A nanobody against a Zophobas morio peptidylprolyl isomerase

The nanobody covers a surface of the Zophobas morio peptidylprolyl isomerase that is built mostly from two loops, bordered by strand residues and a tryptophan from a helix. One loop presents a glutamate beside aliphatic side chains, and the other carries a tyrosine and an arginine amid glycines, prolines and isoleucines.

Target sequence: MIARHGKTLGVYYTGRFLNNRKIFDSCLKGPPFKFRLGCGEVIRGWDQGIADMKAGGSRVLTVPPTQAYGPRGIPGSIPPNSTLVFEIHLKYVK

Starting nanobody: QVQLQESGGGLVQPGGSLRLSCAASGSISSGDFVGWYRQAPGKQREPVAISISRRMILYAEPVKGRFTISRDNAQNKVYLQMNSLKPEDTAVYYCWLRPASDLGGSWGQGTQVTVSS

In silico complex, binder last:
Amino acid sequence: MIARHGKTLGVYYTGRFLNNRKIFDSCLKGPPFKFRLGCGEVIRGWDQGIADMKAGGSRVLTVPPTQAYGPRGIPGSIPPNSTLVFEIHLKYVK
Amino acid sequence: QVQLQESGGGLVQPGGSLRLSCAASGSISSGDFVGWYRQAPGKQREPVAISISRRMILYAEPVKGRFTISRDNAQNKVYLQMNSLKPEDTAVYYCWLRPASDLGGSWGQGTQVTVSS
């Protein structure tokens, strides 16, 4: 199964800041994180970067701030202008 | 400028639950960043739960599994369900909204949550 626009995906992932490699978010156990690809349910870097993955595959995404949380970030959580690195493990496509 | 008003705070015993509500004066779009922050006496305001899309939610580690953020965009409301409350959850809780357009965020006035015997 291929990750196409409009399909429901389940992923495990780890998200890190590029500059210091610290993890800011992860989903590695239990039910995979579920979302519909290409529908704005997740940051743009995921909608664009996960497309065309095969189920069972893995991909590393380096996501610039313009495709993530932008020049202002999220106060106290994601610093301004953060480039993020995601390890994505695509578990299923439905 | 969007106005935010929190409600639902109060005094609760350890192990109890509260549901905070935040009413926005304007529309909340699915792409807007919405969240809850808290500030305990003598500490900096810190993130608690931030909904960064319809499915991507960041929770602070101390509240994972106990707190749940949700939103009702049709009613312009954001909620925080707080279960299994502990004395260390005592703080003023602030609603936060930042439009996807990046025009600047708005904060509510805060609602006091006190967890005490």
């Amino acid at each position: 199964m291929i990750a196409r626009h409009g399909k429901t995906l389940g992923v495990y992932y780890t998200g890190r800041f590029l500059n210091n490699r610290k993890i800011f978010d992860s989903c590695l156990k239990g039910p995979p994180f579920k979302f519909r690809l290409g529908c704005g349910e997740v940051i743009r870097g995921w909608d664009q970067g996960i497309a065309d993955m095969k189920a069972g595959g893995s991909r590393v995404l380096t996501v610039p701030p313009t495709q993530a949380y932008g020049p202002r970030g999220i106060p106290g959580s994601i610093p301004p202008n953060s480039t993020l690195v995601f390890e994505i493990h695509l578990k299923y496509v439905k | 400028q969007v106005q935010l008003q929190e409600s639902g705070g109060g005094l609760v015993q350890p192990g109890g639950s509260l549901r905070l509500s935040c009413a926005a004066s304007g529309s909340i779009s699915s792409g807007d960043f919405v969240g809850w922050y808290r500030q305990a006496p003598g500490k900096q305001r810190e993130p608690v739960a931030i909904s960064i899309s319809r499915r991507m939610i960041l929770y602070a580690e101390p509240v994972k599994g106990r707190f749940t953020i949700s939103r009702d965009n049709a009613q312009n409301k954001v909620y925080l369900q707080m279960n299994s409350l502990k004395p260390e959850d005592t703080a003023v809780y602030y609603c936060w909204l930042r439009p996807a357009s990046d025009l600047g965020g708005s904060w509510g006035q805060g609602t006091q949550v006190t967890v005490s015997s």

Residues are numbered sequentially along each chain, without an antibody numbering scheme. All structures are predicted, and each effect comes from comparing modelled interfaces, not from measurement. Replacements are always in the nanobody, and each variant is judged against the baseline, the best design up to that point.

(1) F33P, in CDR1, lowers predicted affinity. The phenylalanine lies against target Y69 and I74, whereas proline reaches only I74. Packing is also lost between binder R55 and target F35, and between binder D102 and target R72. Proline probably covers this hydrophobic patch less well and may constrain the backbone.

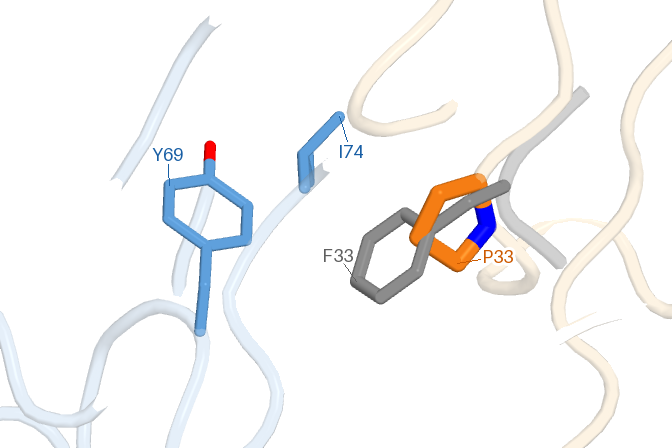
F33P beside target Y69 and I74, with the old side chain in gray, the new one in orange and target residues in blue. The close-ups each come from a single predicted structure, whose polar contacts are dashed; the description keeps to bonds found in a majority of the models.

(2) With R55N and M56D in CDR2, predicted affinity falls sharply, and the complex cannot be modelled reliably. In the baseline, the arginine forms a salt bridge with target E41 and rests on target F33 and F35, while the methionine sits among target F33, V42, I43 and W46. Removing the salt bridge and putting a carboxylate in a hydrophobic site could both be costly, but their effects cannot be separated.

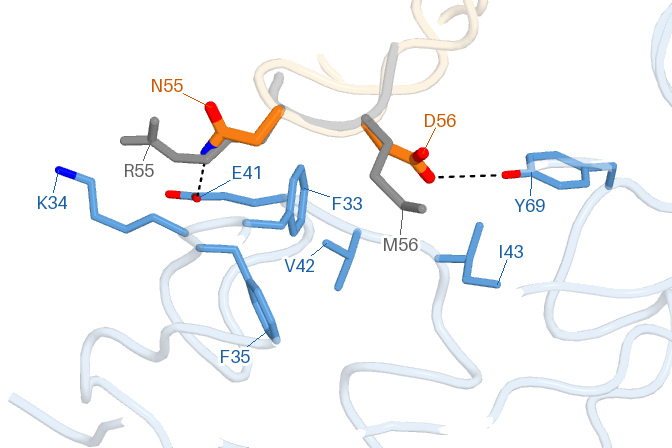
R55N and M56D with target F33, F35, E41, V42 and I43.

(3) Combining F33Y with S53N in CDR2 leaves predicted affinity about level, and the baseline stands. The tyrosine touches target I74 but not Y69. The asparagine keeps the serine's hydrogen bond to the target E41 backbone and adds one to G40, while binder M56 loses target I43. These gains and losses may offset each other.

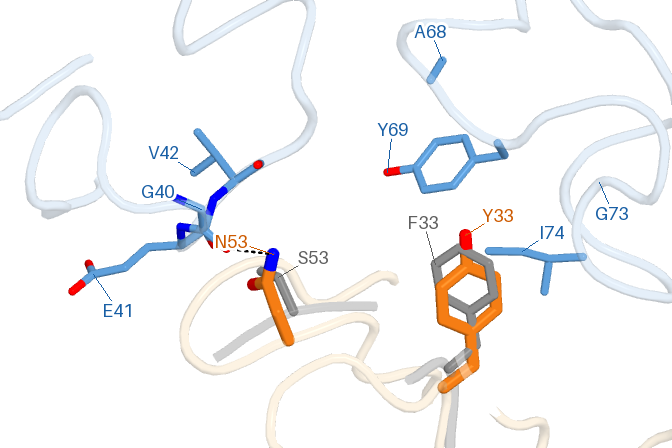
F33Y and S53N with target G40, E41, Y69 and I74.

(4) I52V in CDR2 and D102I in CDR3 together raise predicted affinity, and both enter the baseline. Valine keeps the isoleucine's contact with target Y69 and adds I74. Position 102 gives up its packing and salt bridge with target R72 but retains a backbone hydrogen bond to it, and binder R55 loses target F35. The salt bridge thus appears dispensable, although neither replacement can be credited alone.

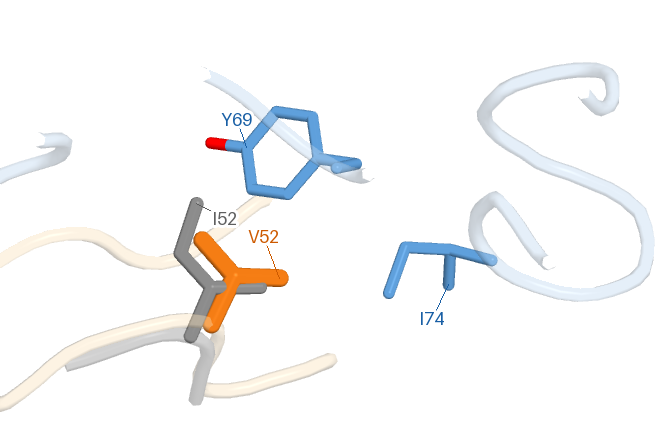
I52V with target Y69 and I74.

(5) S53L with R98Q in CDR3 brings a large fall in predicted affinity, leaving no trustworthy binding mode. The serine hydrogen-bonds to the target E41 backbone and touches V42. The arginine lies against target R72, despite their like charges, and hydrogen-bonds to the G73 backbone. Leucine has no polar group to offer and glutamine has less reach, so either could be responsible.

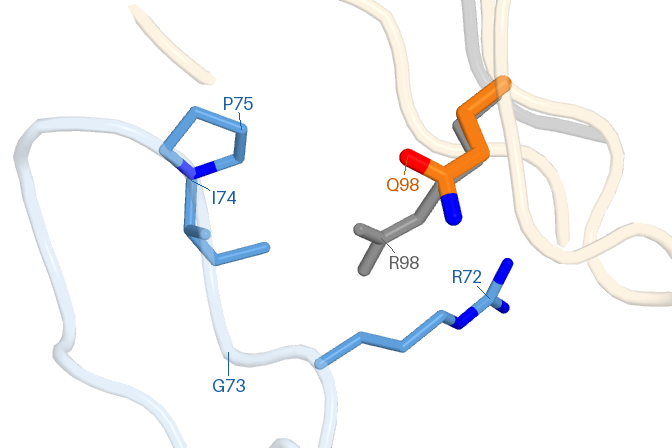
R98Q, laid onto the baseline pose, with target R72, G73, I74 and P75.

(6) For R55Y alone, predicted affinity falls steeply and the nanobody's placement becomes uncertain. The arginine rests on target F33 and E41, and its backbone hydrogen-bonds to that of E41. A rigid, neutral ring is probably a poor substitute for a flexible cation beside this glutamate.

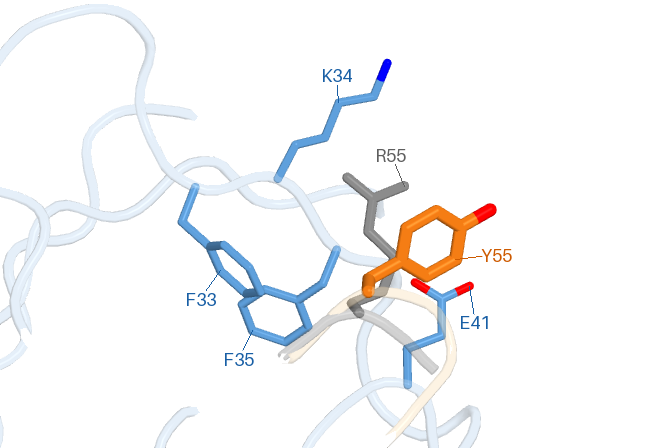
R55Y with target F33, K34, F35 and E41.

(7) V52W greatly reduces predicted affinity, and no dependable complex emerges. Valine fits against target Y69 and I74, in a site that also accommodates isoleucine. The much larger indole probably has too little room.

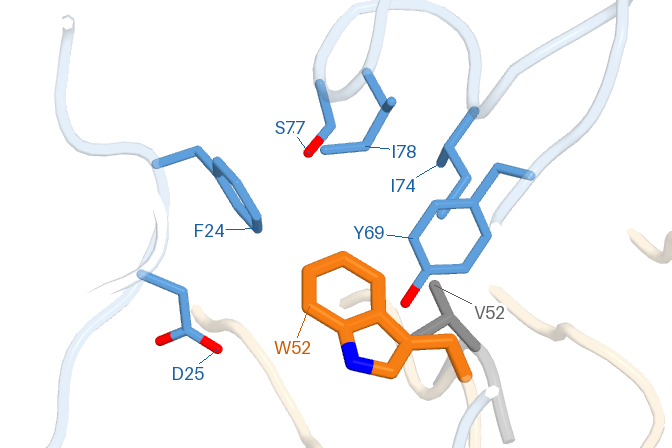
V52W with target Y69, I74 and nearby residues.

(8) Predicted affinity rises with S53T, which joins the baseline. Threonine preserves the hydrogen bond to the target E41 backbone and the contact with V42, and also reaches I43. Elsewhere, binder L58 gains target Y69 while binder V52 loses target I74. The added methyl group plausibly supplies hydrophobic packing without sacrificing the hydroxyl.

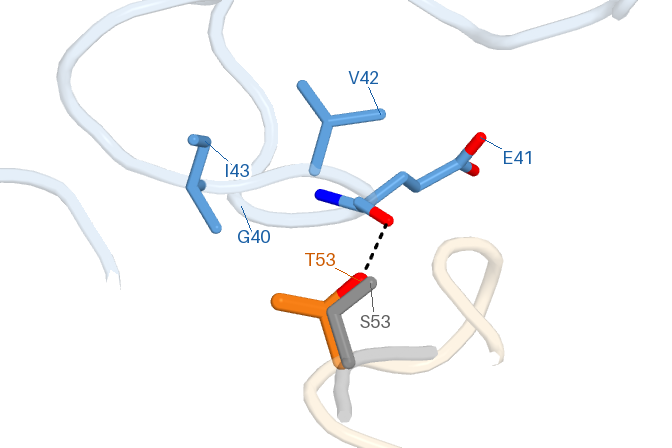
S53T with target G40, E41, V42 and I43.

(9) W96Y, in CDR3, makes predicted affinity fall. Tryptophan spans target I74 and P75, but tyrosine touches only P75. Binder V52 regains target I74, and binder L58 loses target Y69. The broader indole seems the better cover for this nonpolar stretch of loop.

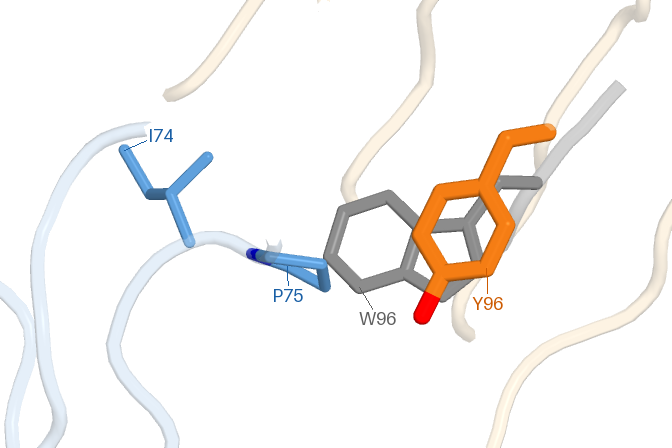
W96Y with target I74 and P75.

(10) F33G causes a steep drop in predicted affinity, with no reliable docking. In this baseline the phenylalanine rests on target I74. Glycine removes that packing and may loosen CDR1. Together with the proline and tyrosine variants, this suggests that the position needs aromatic bulk.

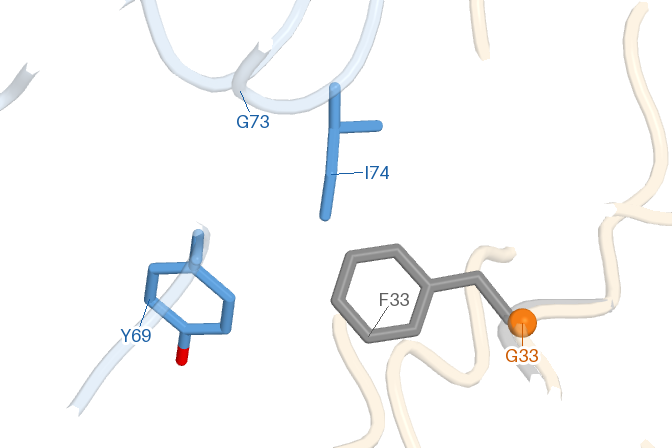
F33G, laid onto the baseline pose, with target Y69, G73 and I74.

(11) When R54Q and L58A are combined in CDR2, predicted affinity falls far below the baseline and the binding mode is unresolved. The arginine lies against target E41, and the leucine contacts target F24, D25, Y69 and I78. Alanine would leave much of that site empty, though losing a positive charge near E41 may also contribute.

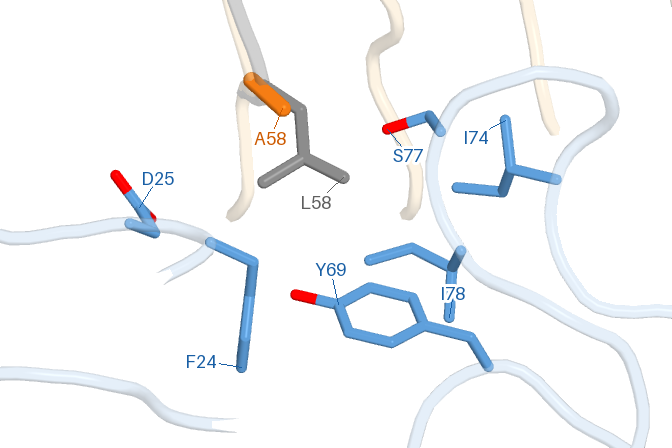
L58A, laid onto the baseline pose, with target F24, D25, Y69 and I78.

(12) R98Y makes little difference to predicted affinity and is not retained. Tyrosine still lies against target R72, and a backbone hydrogen bond to R72 replaces the bond to G73. Binder F33 gains target R72 and binder V52 gains target I74, while binder P47 and L58 lose target S77 and Y69, respectively. Any relief of charge repulsion may be cancelled by these rearrangements.

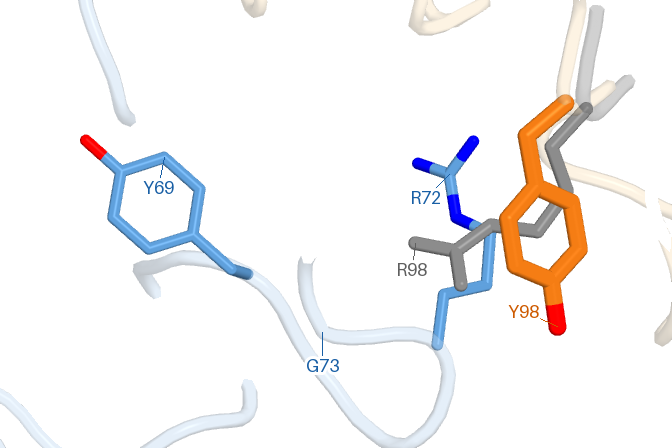
R98Y with target Y69, R72 and G73.

(13) I50L, in CDR2, sharply lowers predicted affinity, and the nanobody can no longer be placed with confidence. The isoleucine presses against target I74. Leucine has the same size but branches farther from the backbone, so shape may matter, although this contact hardly explains so large an effect.

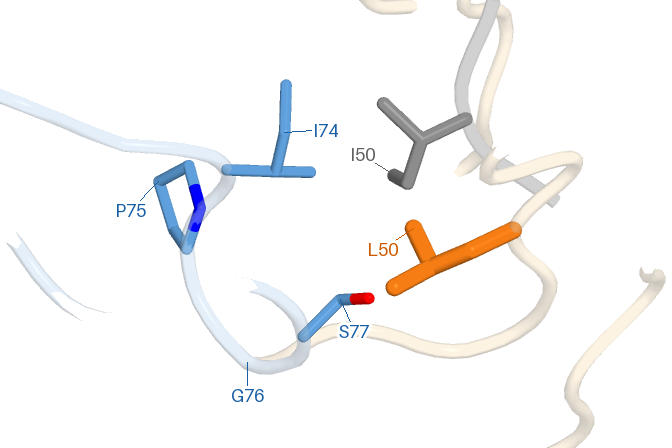
I50L with target I74, P75, G76 and S77.

(14) With L58I, predicted affinity falls by a wide margin. Leucine touches target F24, D25, Y69 and I78, of which isoleucine keeps only I78. Branching next to the backbone probably prevents it from filling the site, so hydrophobicity alone seems insufficient.

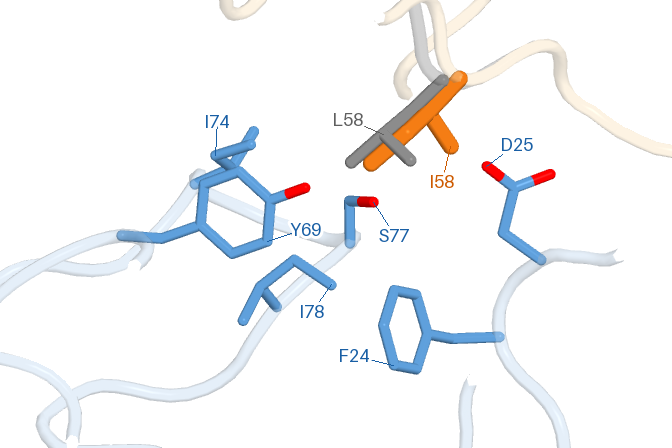
L58I with target F24, D25, Y69 and I78.

(15) R54Y together with R55Y strongly reduces predicted affinity. Position 54 loses its contact with target E41 and finds no stable alternative. Position 55 still touches E41 but loses the salt bridge, the backbone hydrogen bond and its packing on target F33. Binder T53 and L58 also lose target I43 and Y69, respectively. The result is consistent with a preference for positive charge near E41.

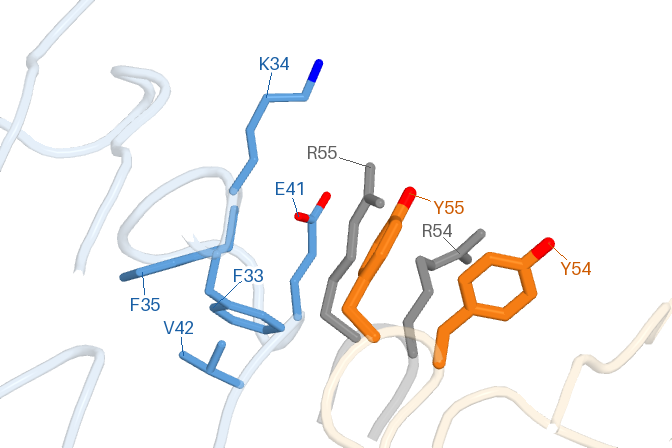
R54Y and R55Y with target F33, F35, E41 and V42.

(16) Predicted affinity rises with L103G in CDR3, and this variant becomes the baseline. Leucine only grazes target R72, whereas glycine forms a backbone hydrogen bond with it. Shedding a little-used side chain may free the loop to approach the arginine.

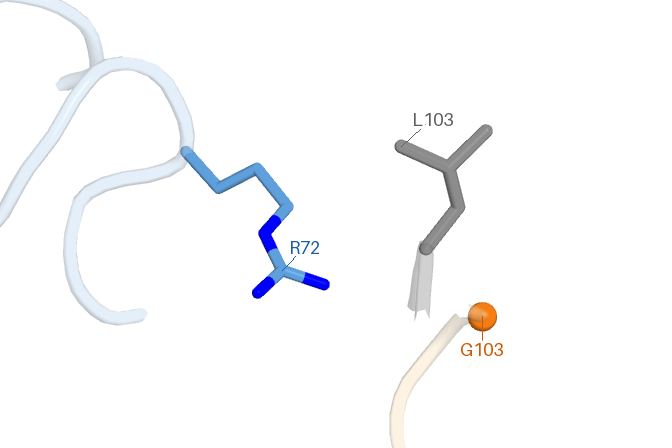
L103G with target R72.

(17) R55Y, now on the baseline carrying G103, lowers predicted affinity. Tyrosine keeps contact with target E41 but loses target F33 and the backbone hydrogen bond to E41. Binder T53 trades packing on target I43 for E41, and binder P99 loses a backbone hydrogen bond to target R72. The penalty is milder than in variant 6, but arginine again appears the better fit.

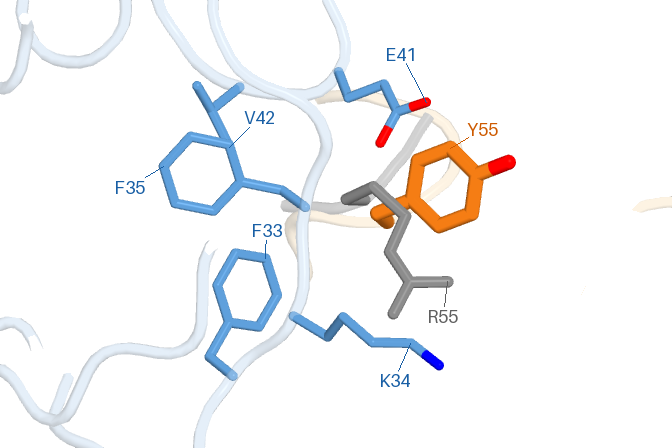
R55Y with target F33, F35, E41 and V42.

(18) I57K in CDR2 and G105D in CDR3 jointly raise predicted affinity, and both are kept. Lysine, like the isoleucine before it, only brushes target D25. Aspartate lightly touches target R72 and P75, where glycine had no stable contact. Each new charge lies near an opposite one, which may help, but these marginal contacts do not establish the cause or single out either replacement.

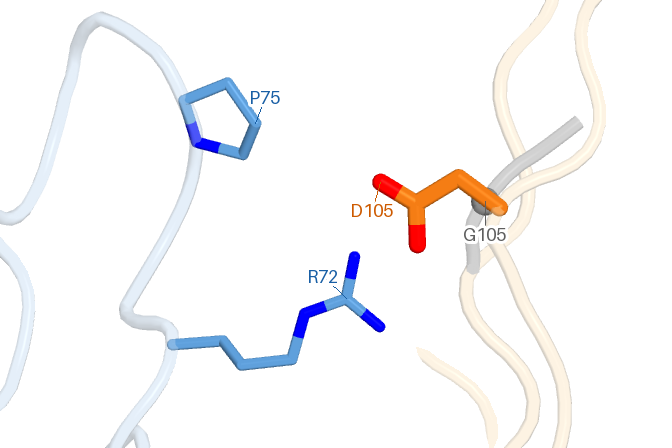
G105D with target R72 and P75.

Variant 18 is the best design overall, carrying I52V, S53T, I57K, D102I, L103G and G105D. Its interface is modelled with confidence, and its predicted affinity is far above that of the starting nanobody.

Final nanobody: QVQLQESGGGLVQPGGSLRLSCAASGSISSGDFVGWYRQAPGKQREPVAISVTRRMKLYAEPVKGRFTISRDNAQNKVYLQMNSLKPEDTAVYYCWLRPASIGGDSWGQGTQVTVSS

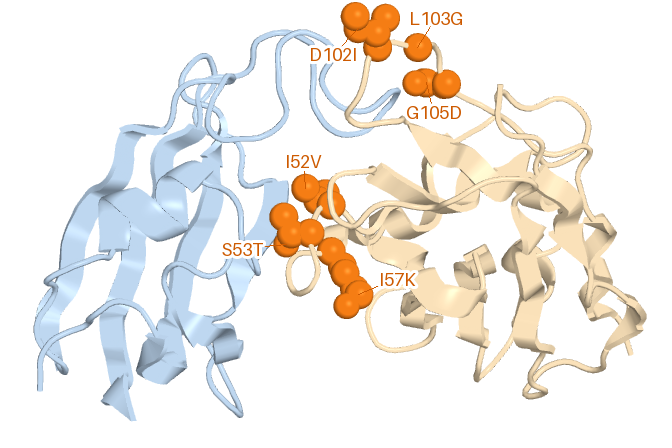
The final complex, with the target in pale blue, the binder in pale orange and side chains that differ from the start as orange spheres.

The predictions favor closely fitted nonpolar cover for target Y69, I74 and P75. In the binder, this means an aromatic ring at 33, isoleucine at 50, a small aliphatic residue at 52 and tryptophan at 96, with leucine at 58 reaching target F24, D25 and I78. Binder framework residues Y37 and P47, which are never varied, hold target P75 to S77.

Around target E41, the models favor binder arginines at 54 and 55, with threonine at 53 bonding to the target backbone and M56 facing target V42, I43 and W46. The evidence for 54 and 56 comes only from paired replacements. Near target R72 there is more latitude: binder position 98 accepts arginine or tyrosine, 102 needs no salt bridge, and glycine suits 103. Opposite charges at the rim, as with binder K57 and D105, may also help.

The predictions argue against proline or glycine at binder position 33, a bulky ring at 52, tyrosine at 55 or 96, and even an exchange of leucine and isoleucine at 50 or 58.